Computed Variants of an 87-Residue Minibinder Against a Zn-Dependent Protease

The target is a Zn-dependent protease from Hyphomicrobiales bacterium, possibly one domain of a longer protein.

Target sequence: MATRLETSPWADAHSPSVQDIGKLAEQAYRSLPGDFRALCGDLVVQVAEFASDEIIDELGGQSPYDLLGLFHPAGTLDDTGGSDSQMNVTHSVVLYRRAILDYWAEFEEPLGAIVTHILVNEIGRQYGLSDDDLEKIEIEAASEAERDARSLMQ

Starting minibinder sequence: PEFYDYLSPEEMIIFLKIAIEELYENAEDEYARYLAEKLESLLRKIEEGGLSDEEIEKKFERYSKLILDFEVLSIGELVERVRRIRQ

All structures, contacts and rankings here come from computation, not from experiments, and whether any of these designs really binds is unknown.

The site combines two parts of the target. One is a segment near the start of the chain, where W10 offers a broad aromatic surface beside A13, H14 and S15. The other is a helical stretch from R97 to E106, continuing to E108, which presents both basic residues (R97, R98) and acidic ones (D102, E106, E108). In the starting model, binder F3, Y6, I75 and V79 pack against target W10. Binder helices 2 and 3 cover the charged stretch, with Y34 and K38 meeting D102, R62 lying along W104, A105 and E108, and D69 facing R97. This design is the first reference; each variant is compared with the reference current at that point.

1. The first variant carries a single mutation, D69L, in binder helix 3. In the reference, D69 hydrogen-bonds to target S15 and forms a salt bridge with target R97. The variant ranks far worse, and the reference is unchanged. No reliable placement of the complex emerges, so the contacts of L69 cannot be read. A likely reason is that leucine has no charge with which to answer R97.

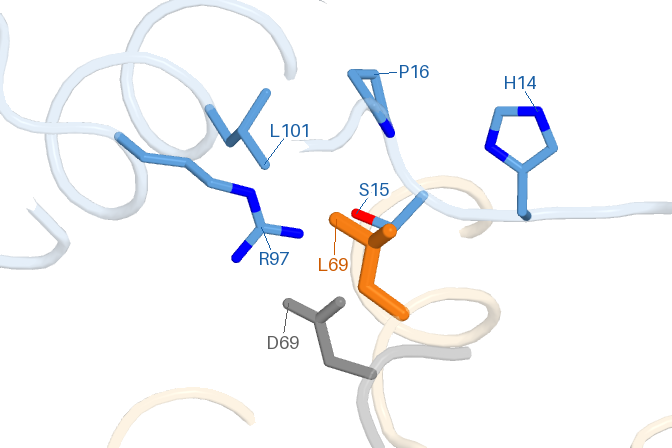
D69L drawn on the reference pose, with the old side chain gray, the new one orange and target residues, including S15 and R97, blue. Dashes in these pictures mark polar contacts in a single prediction; the text follows the consensus of the predictions, so the two can differ.

2. This variant combines P1F + Y6A + E77A + E80K. In the reference, Y6 packs on target W10 and E77 on target L5, while P1 only grazes W10 and E80 touches nothing consistently. The variant ranks worse and is set aside. None of the four new residues makes a lasting contact with the target. Binder F3 also loses W10, though Y4 now packs there and K59 gains a salt bridge with target E106. Reduced aromatic cover over W10 may contribute, but the four mutations are not separated.

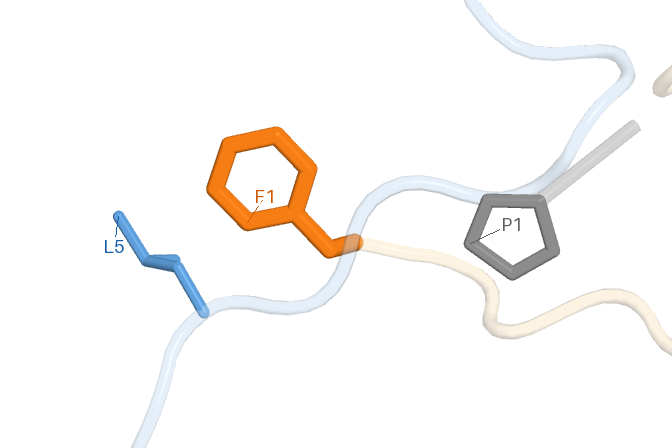
P1F, with the old binder laid onto the new pose and target L5 shown.

3. Here E30D in helix 2 is paired with Y63M in helix 3. E30 makes only marginal contact with target Y65, whereas Y63 packs on target A105. The pair ranks far worse, leaving the reference as it was. The prediction does not settle on a trustworthy pose, so neither new side chain can be assigned contacts. E30D keeps its negative charge and Y63M gives up an aromatic ring, which makes the second change the more suspect, but the pair cannot apportion the loss.

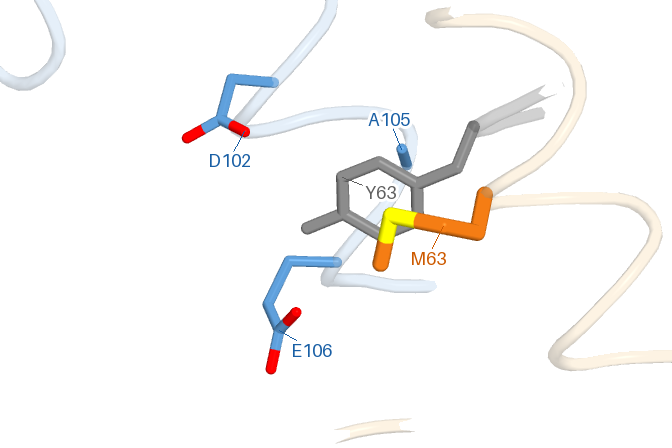
Y63M, with target D102, A105 and E106 shown.

4. The mutations are Y34Q + E77I. Y34, in helix 2, packs on target Y65 and D102 and hydrogen-bonds to D102; E77, in helix 4, packs on target L5. Together they rank worse, and neither is kept. Q34 packs on and hydrogen-bonds to Y65 but no longer reaches D102, and I77 has no stable target contact. Binder K38 now packs on D102, and D69 pairs with target R98. The lost D102 contact at position 34 is a plausible cost, although E77I may share in it.

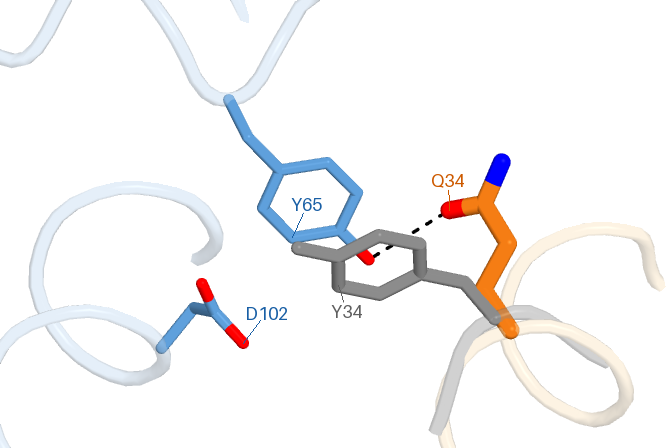
Y34Q, with target Y65 and D102 shown.

5. A single mutation, D69P, returns to the helix 3 aspartate that hydrogen-bonds to target S15 and pairs with target R97. This variant ranks far worse, so D69 stays. Once again the computed complex has no dependable arrangement from which to read new contacts. Proline, like any uncharged residue, cannot replace the salt bridge to R97, and that is the simplest explanation the contacts offer.

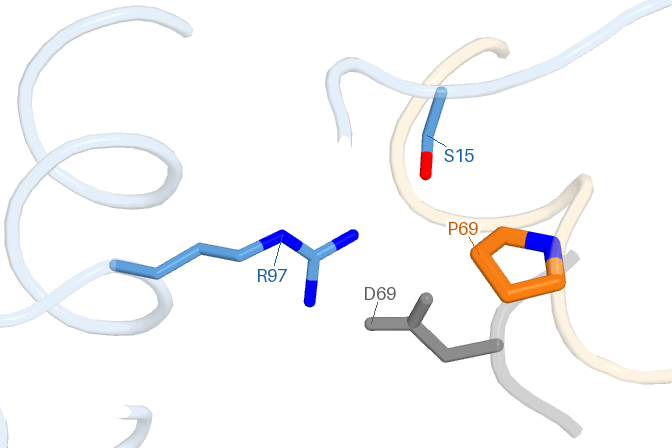
D69P, with target S15 and R97 shown.

6. Four mutations come together: R62I + Y63L + D69L + I75M. In the reference, R62 packs on target W104, A105 and E108 and hydrogen-bonds to the backbone of W104 and E109. Y63 packs on A105, D69 holds S15 and R97, and I75 packs on W10. The variant ranks far worse and is not adopted. Its interface is not predicted with confidence. D69L alone already gave a far worse ranking, so it could account for this one, and the other three mutations cannot be judged here.

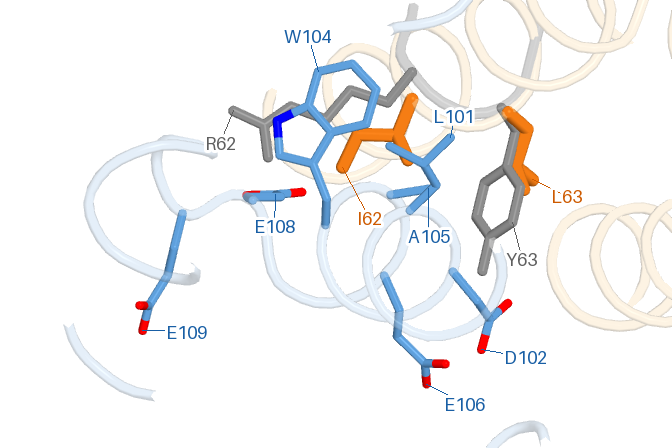
R62I and Y63L drawn on the reference pose, with target residues including W104, A105 and E108 shown.

7. The next variant is E2S + R62Y. E2, in the loop at the start of the binder, has only a glancing contact with target W10; R62 makes the packing and backbone hydrogen bonds just described. The variant ranks better and becomes the reference, carrying both mutations forward. Y62 still packs on target W104, A105 and E108 and now hydrogen-bonds to the backbone of E108, while S2 has no stable contact. Nearby, binder K59 gains contacts with A105 and E108, and Y6 packs on P9. An aromatic ring may suit the surface around W104, but E2S is not tested separately.

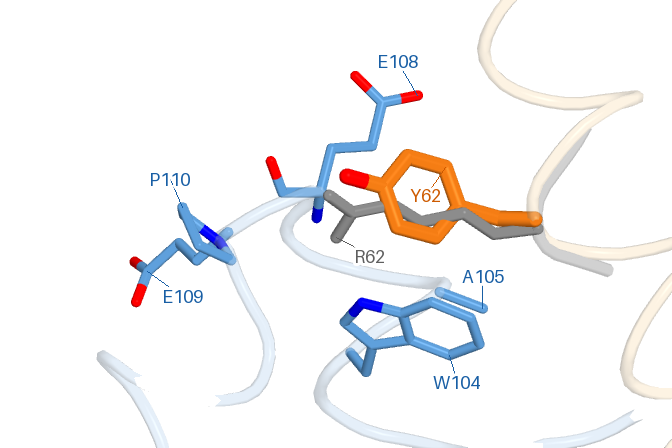
R62Y, with target residues including W104, A105 and E108 shown.

8. Y34L + K59L + L68Q + I75V alters four contacting residues. In the reference, Y34 packs on target Y65 and D102 and hydrogen-bonds to D102. K59 forms a salt bridge with target E108 and hydrogen-bonds to the backbone of A105 and E106; L68 packs on A13 and I75 on W10. The result ranks far worse, and all four original residues remain. The model offers no pose firm enough to show replacement contacts. Losing polar partners for D102 and E108 may be damaging, but the individual contributions are unknown.

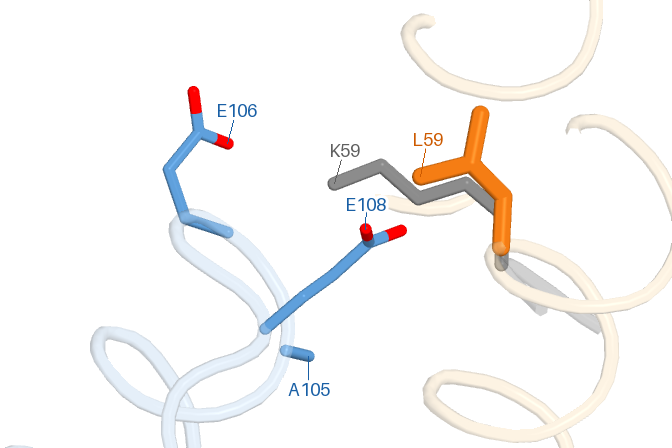
K59L drawn on the reference pose, with target A105, E106 and E108 shown.

9. Two mutations are made, K38R + L68E. K38, in helix 2, forms salt bridges with target D102 and E106, and L68, in helix 3, packs on target A13. This variant ranks far worse; the reference stands. Its contacts are left unresolved by an uncertain pose. K38R preserves the positive charge, whereas L68E puts a negative charge where a greasy side chain met alanine. The latter looks the likelier problem, though neither mutation is isolated.

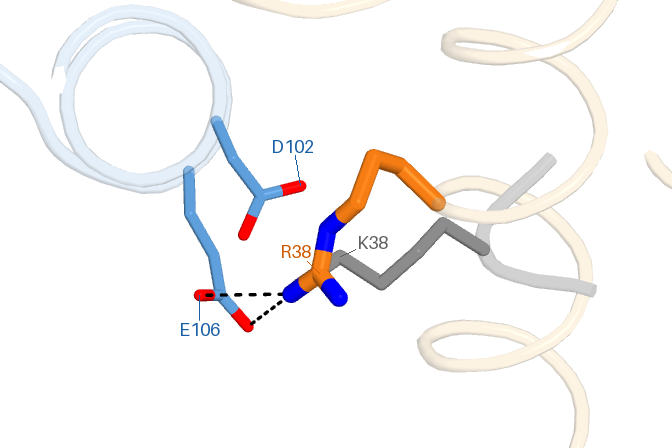
K38R, with target D102 and E106 shown.

10. G76E is a single mutation in helix 4, where G76 only brushes target W10. It ranks better, and E76 enters the reference. The new glutamate itself has no stable target contact. Elsewhere, binder K65 now packs on target H14 and S15, while L66 no longer packs on W104. These shifts accompany the improvement, but the contacts do not show how a residue that touches nothing would produce it.

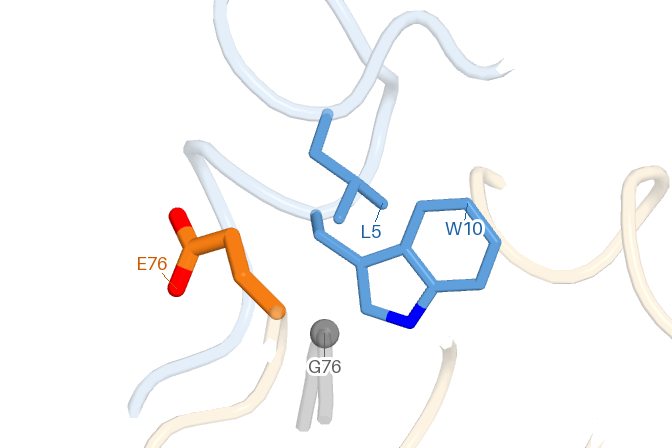
G76E, with target L5 and W10 shown.

11. This variant joins Y31R + Y34R + Y62R + I75V. Y31 packs on target Y65 and R98; Y34 packs on Y65 and D102 and hydrogen-bonds to D102; Y62 packs on W104, A105 and E108; and I75 packs on W10. The combination ranks far worse and is dropped. R34 does form a salt bridge with D102, R62 hydrogen-bonds to several backbone positions from W104 to E109, and V75 still packs on W10. However, R31 sits near target R98, and binder K59 loses its contacts with A105 and E108. Like charges at R31 and R98 probably hurt, without explaining the whole drop.

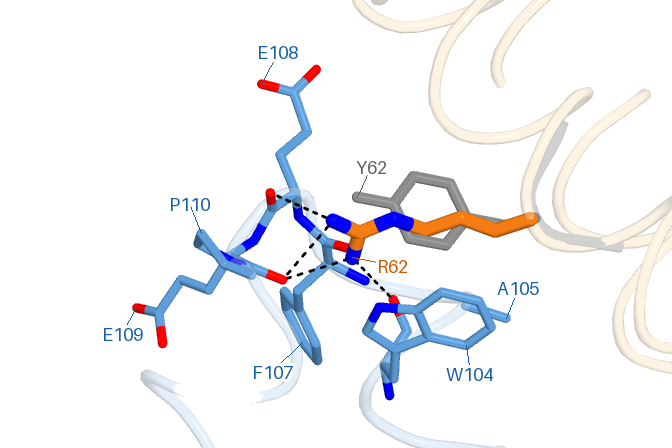
Y62R, with target residues including W104, A105 and E108 shown.

12. The mutations are Y63E + L68E + E76S + V79I. Y63 packs on target A105, L68 on A13 and V79 on W10, while E76 has no stable contact. The variant ranks far worse, so none is carried forward. No credible interface is available for comparison. Y63E and L68E both place negative charge where the reference has packing against alanine, a probable liability, but the set does not reveal which mutation matters most.

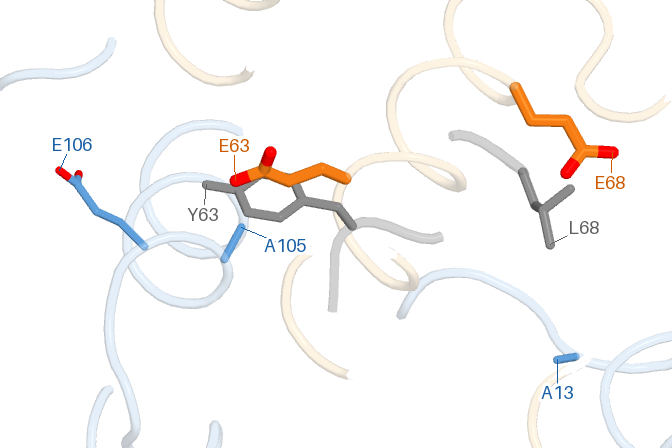
L68E and Y63E, with target A13, A105 and E106 shown.

13. Y34H + K45E + G49E + E61R changes one contacting residue and three that have no stable target contact. Y34 packs on target Y65 and D102 and hydrogen-bonds to D102. The variant ranks better, and all four mutations join the reference. H34 keeps every one of those contacts, while E45, E49 and R61 remain off the target. At the binder's first loop, S2 and the backbone of F3 gain hydrogen bonds to D12, and Y4 packs on D12. Some contacts disappear, including Y31 with R98. Histidine evidently can fill the tyrosine's role in the model, but the source of the gain is unresolved.

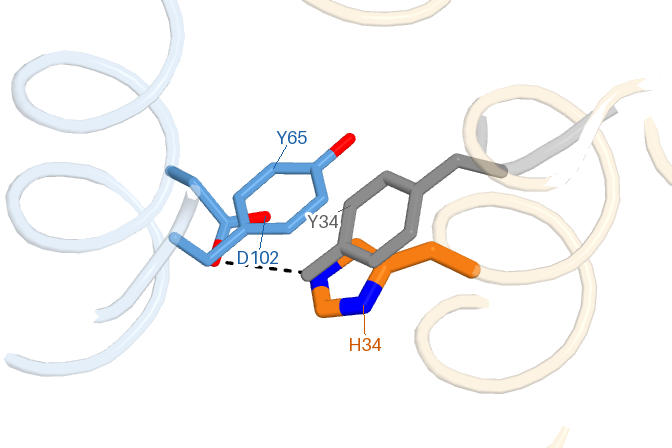
Y34H, with target Y65 and D102 shown.

14. In E57R + V79I, the first mutation lies in helix 3 at a residue without stable target contact, and the second in helix 4 at a valine packed on target W10. The variant ranks about the same as the reference, which is retained. R57 still touches nothing, and I79 still packs on W10. Binder Y4 adds packing on A13, and L66 on D102. Valine and isoleucine are both greasy and similar in size, which fits the preserved contact.

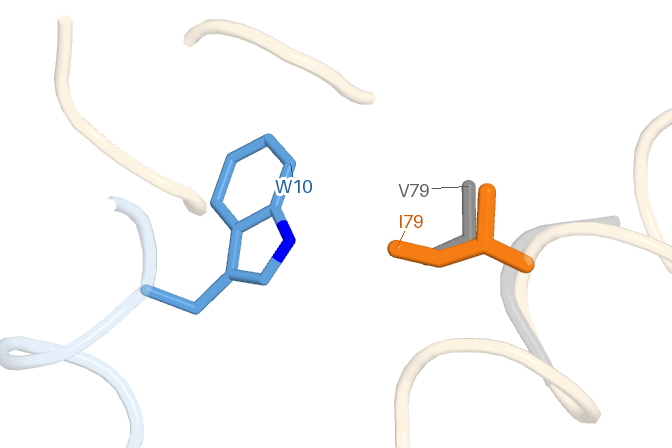
V79I from the E57R + V79I variant, with target W10 shown.

15. V79I is now the only mutation, again at the helix 4 residue packed on target W10. On its own it ranks level with the reference and is not carried forward. I79 packs on W10 just as V79 does, and no other contact changes are noted. The extra bulk of isoleucine appears to be tolerated without bringing a clear benefit.

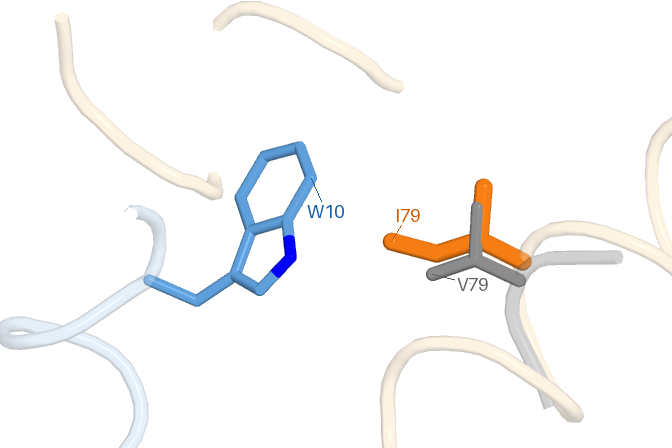
V79I as a single mutation, with target W10 shown.

16. Y31F + H34I affects two neighboring contacts in helix 2. Y31 packs on target F50, P64 and Y65; H34 packs on Y65 and D102 and hydrogen-bonds to D102. The pair ranks far worse, and both original residues stay. The prediction leaves the partners without a settled arrangement. Y31F retains the aromatic ring, while isoleucine cannot hydrogen-bond to D102 through its side chain, so H34I is the stronger suspect, though not a proven cause.

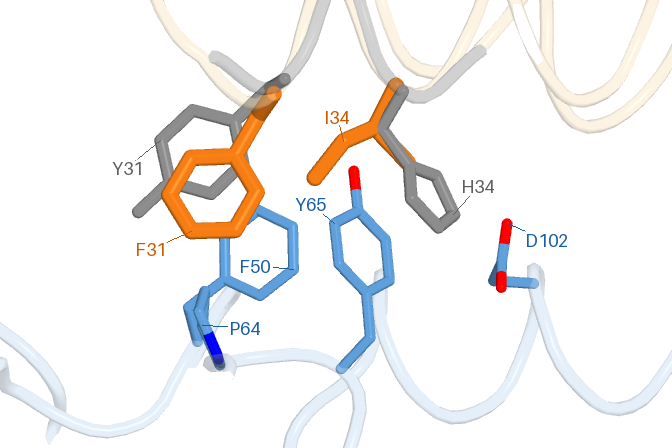
Y31F and H34I drawn on the reference pose, with target F50, P64, Y65 and D102 shown.

17. E57R appears alone, at the helix 3 position that has no stable contact with the target. There is no clear change in rank, and E57 is kept. R57 also remains clear of the target, although binder Y4 gains packing on A13. Reversing the charge here seems to matter little, consistent with a side chain outside the interface.

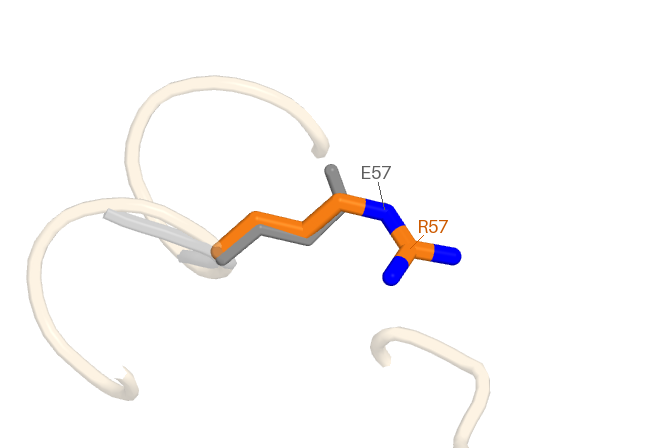
E57R, with no target residue close enough to be drawn.

18. The last variant is K38Q + Y62M. K38 packs on target D102 and forms salt bridges with D102 and E106; Y62 packs on W104, A105 and E108. The pair ranks far worse and is rejected. Q38 retains only a hydrogen bond to D102, and M62 keeps W104 and A105 but loses E108. Binder H34 and K59 also lose packing on D102 and E108, respectively. Loss of positive charge opposite two acids is a likely contributor, but Y62M may be another.

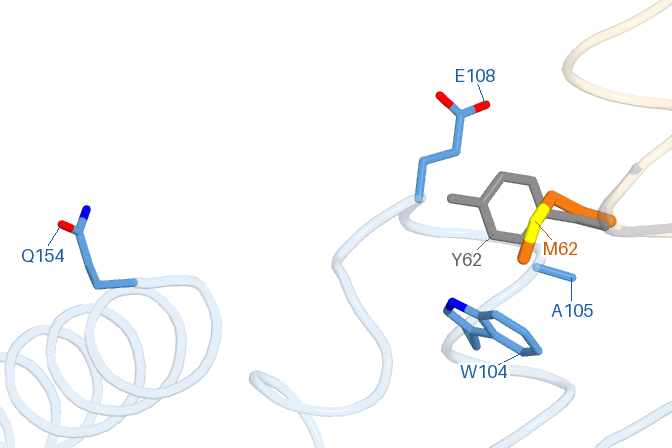
Y62M, with target W104, A105, E108 and Q154 shown.

The overall best is therefore the reference established by variant 13. It differs from the starting design by E2S, Y34H, K45E, G49E, E61R, R62Y and G76E, and it ranks far better in the predictions, with a confidently modelled interface.

Final minibinder sequence: PSFYDYLSPEEMIIFLKIAIEELYENAEDEYARHLAEKLESLLREIEEEGLSDEEIEKKFRYYSKLILDFEVLSIEELVERVRRIRQ

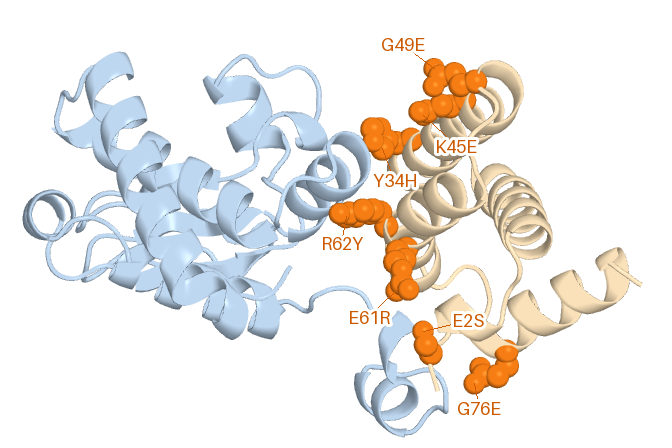
The whole final complex, with the target pale blue, the binder pale orange and side chains that differ from the start shown as orange spheres.

What This Target Wants From a Binder

The predictions most clearly favor an acid at binder position 69, facing target R97 and R98: leucine and proline each rank far worse there as single mutations. Opposite target D102 and E106, they favor a positive charge at position 38, although the evidence comes only from combined mutations. At position 34, a residue that both packs on Y65 and hydrogen-bonds to D102 fits best; tyrosine and histidine do this, while glutamine, leucine, arginine and isoleucine all appear in lower-ranked combinations.

Along target W104, A105 and E108, tyrosine at position 62 is favored over the original arginine, with the caveat that other mutations accompany every test. Tyrosine at 63 and leucine at 68 supply packing against A105 and A13, and acids there are best avoided. Target W10 calls for aromatic and greasy cover from F3, Y6, I75 and V79; isoleucine serves about as well as valine at 79.

Extra positive charge near target R98 is a risk, as is stripping the lysine at 59 of its charge opposite E108, though neither is isolated. Away from the interface, E57R changes little, yet G76E improves the ranking without touching the target, so absence of contact does not guarantee absence of effect.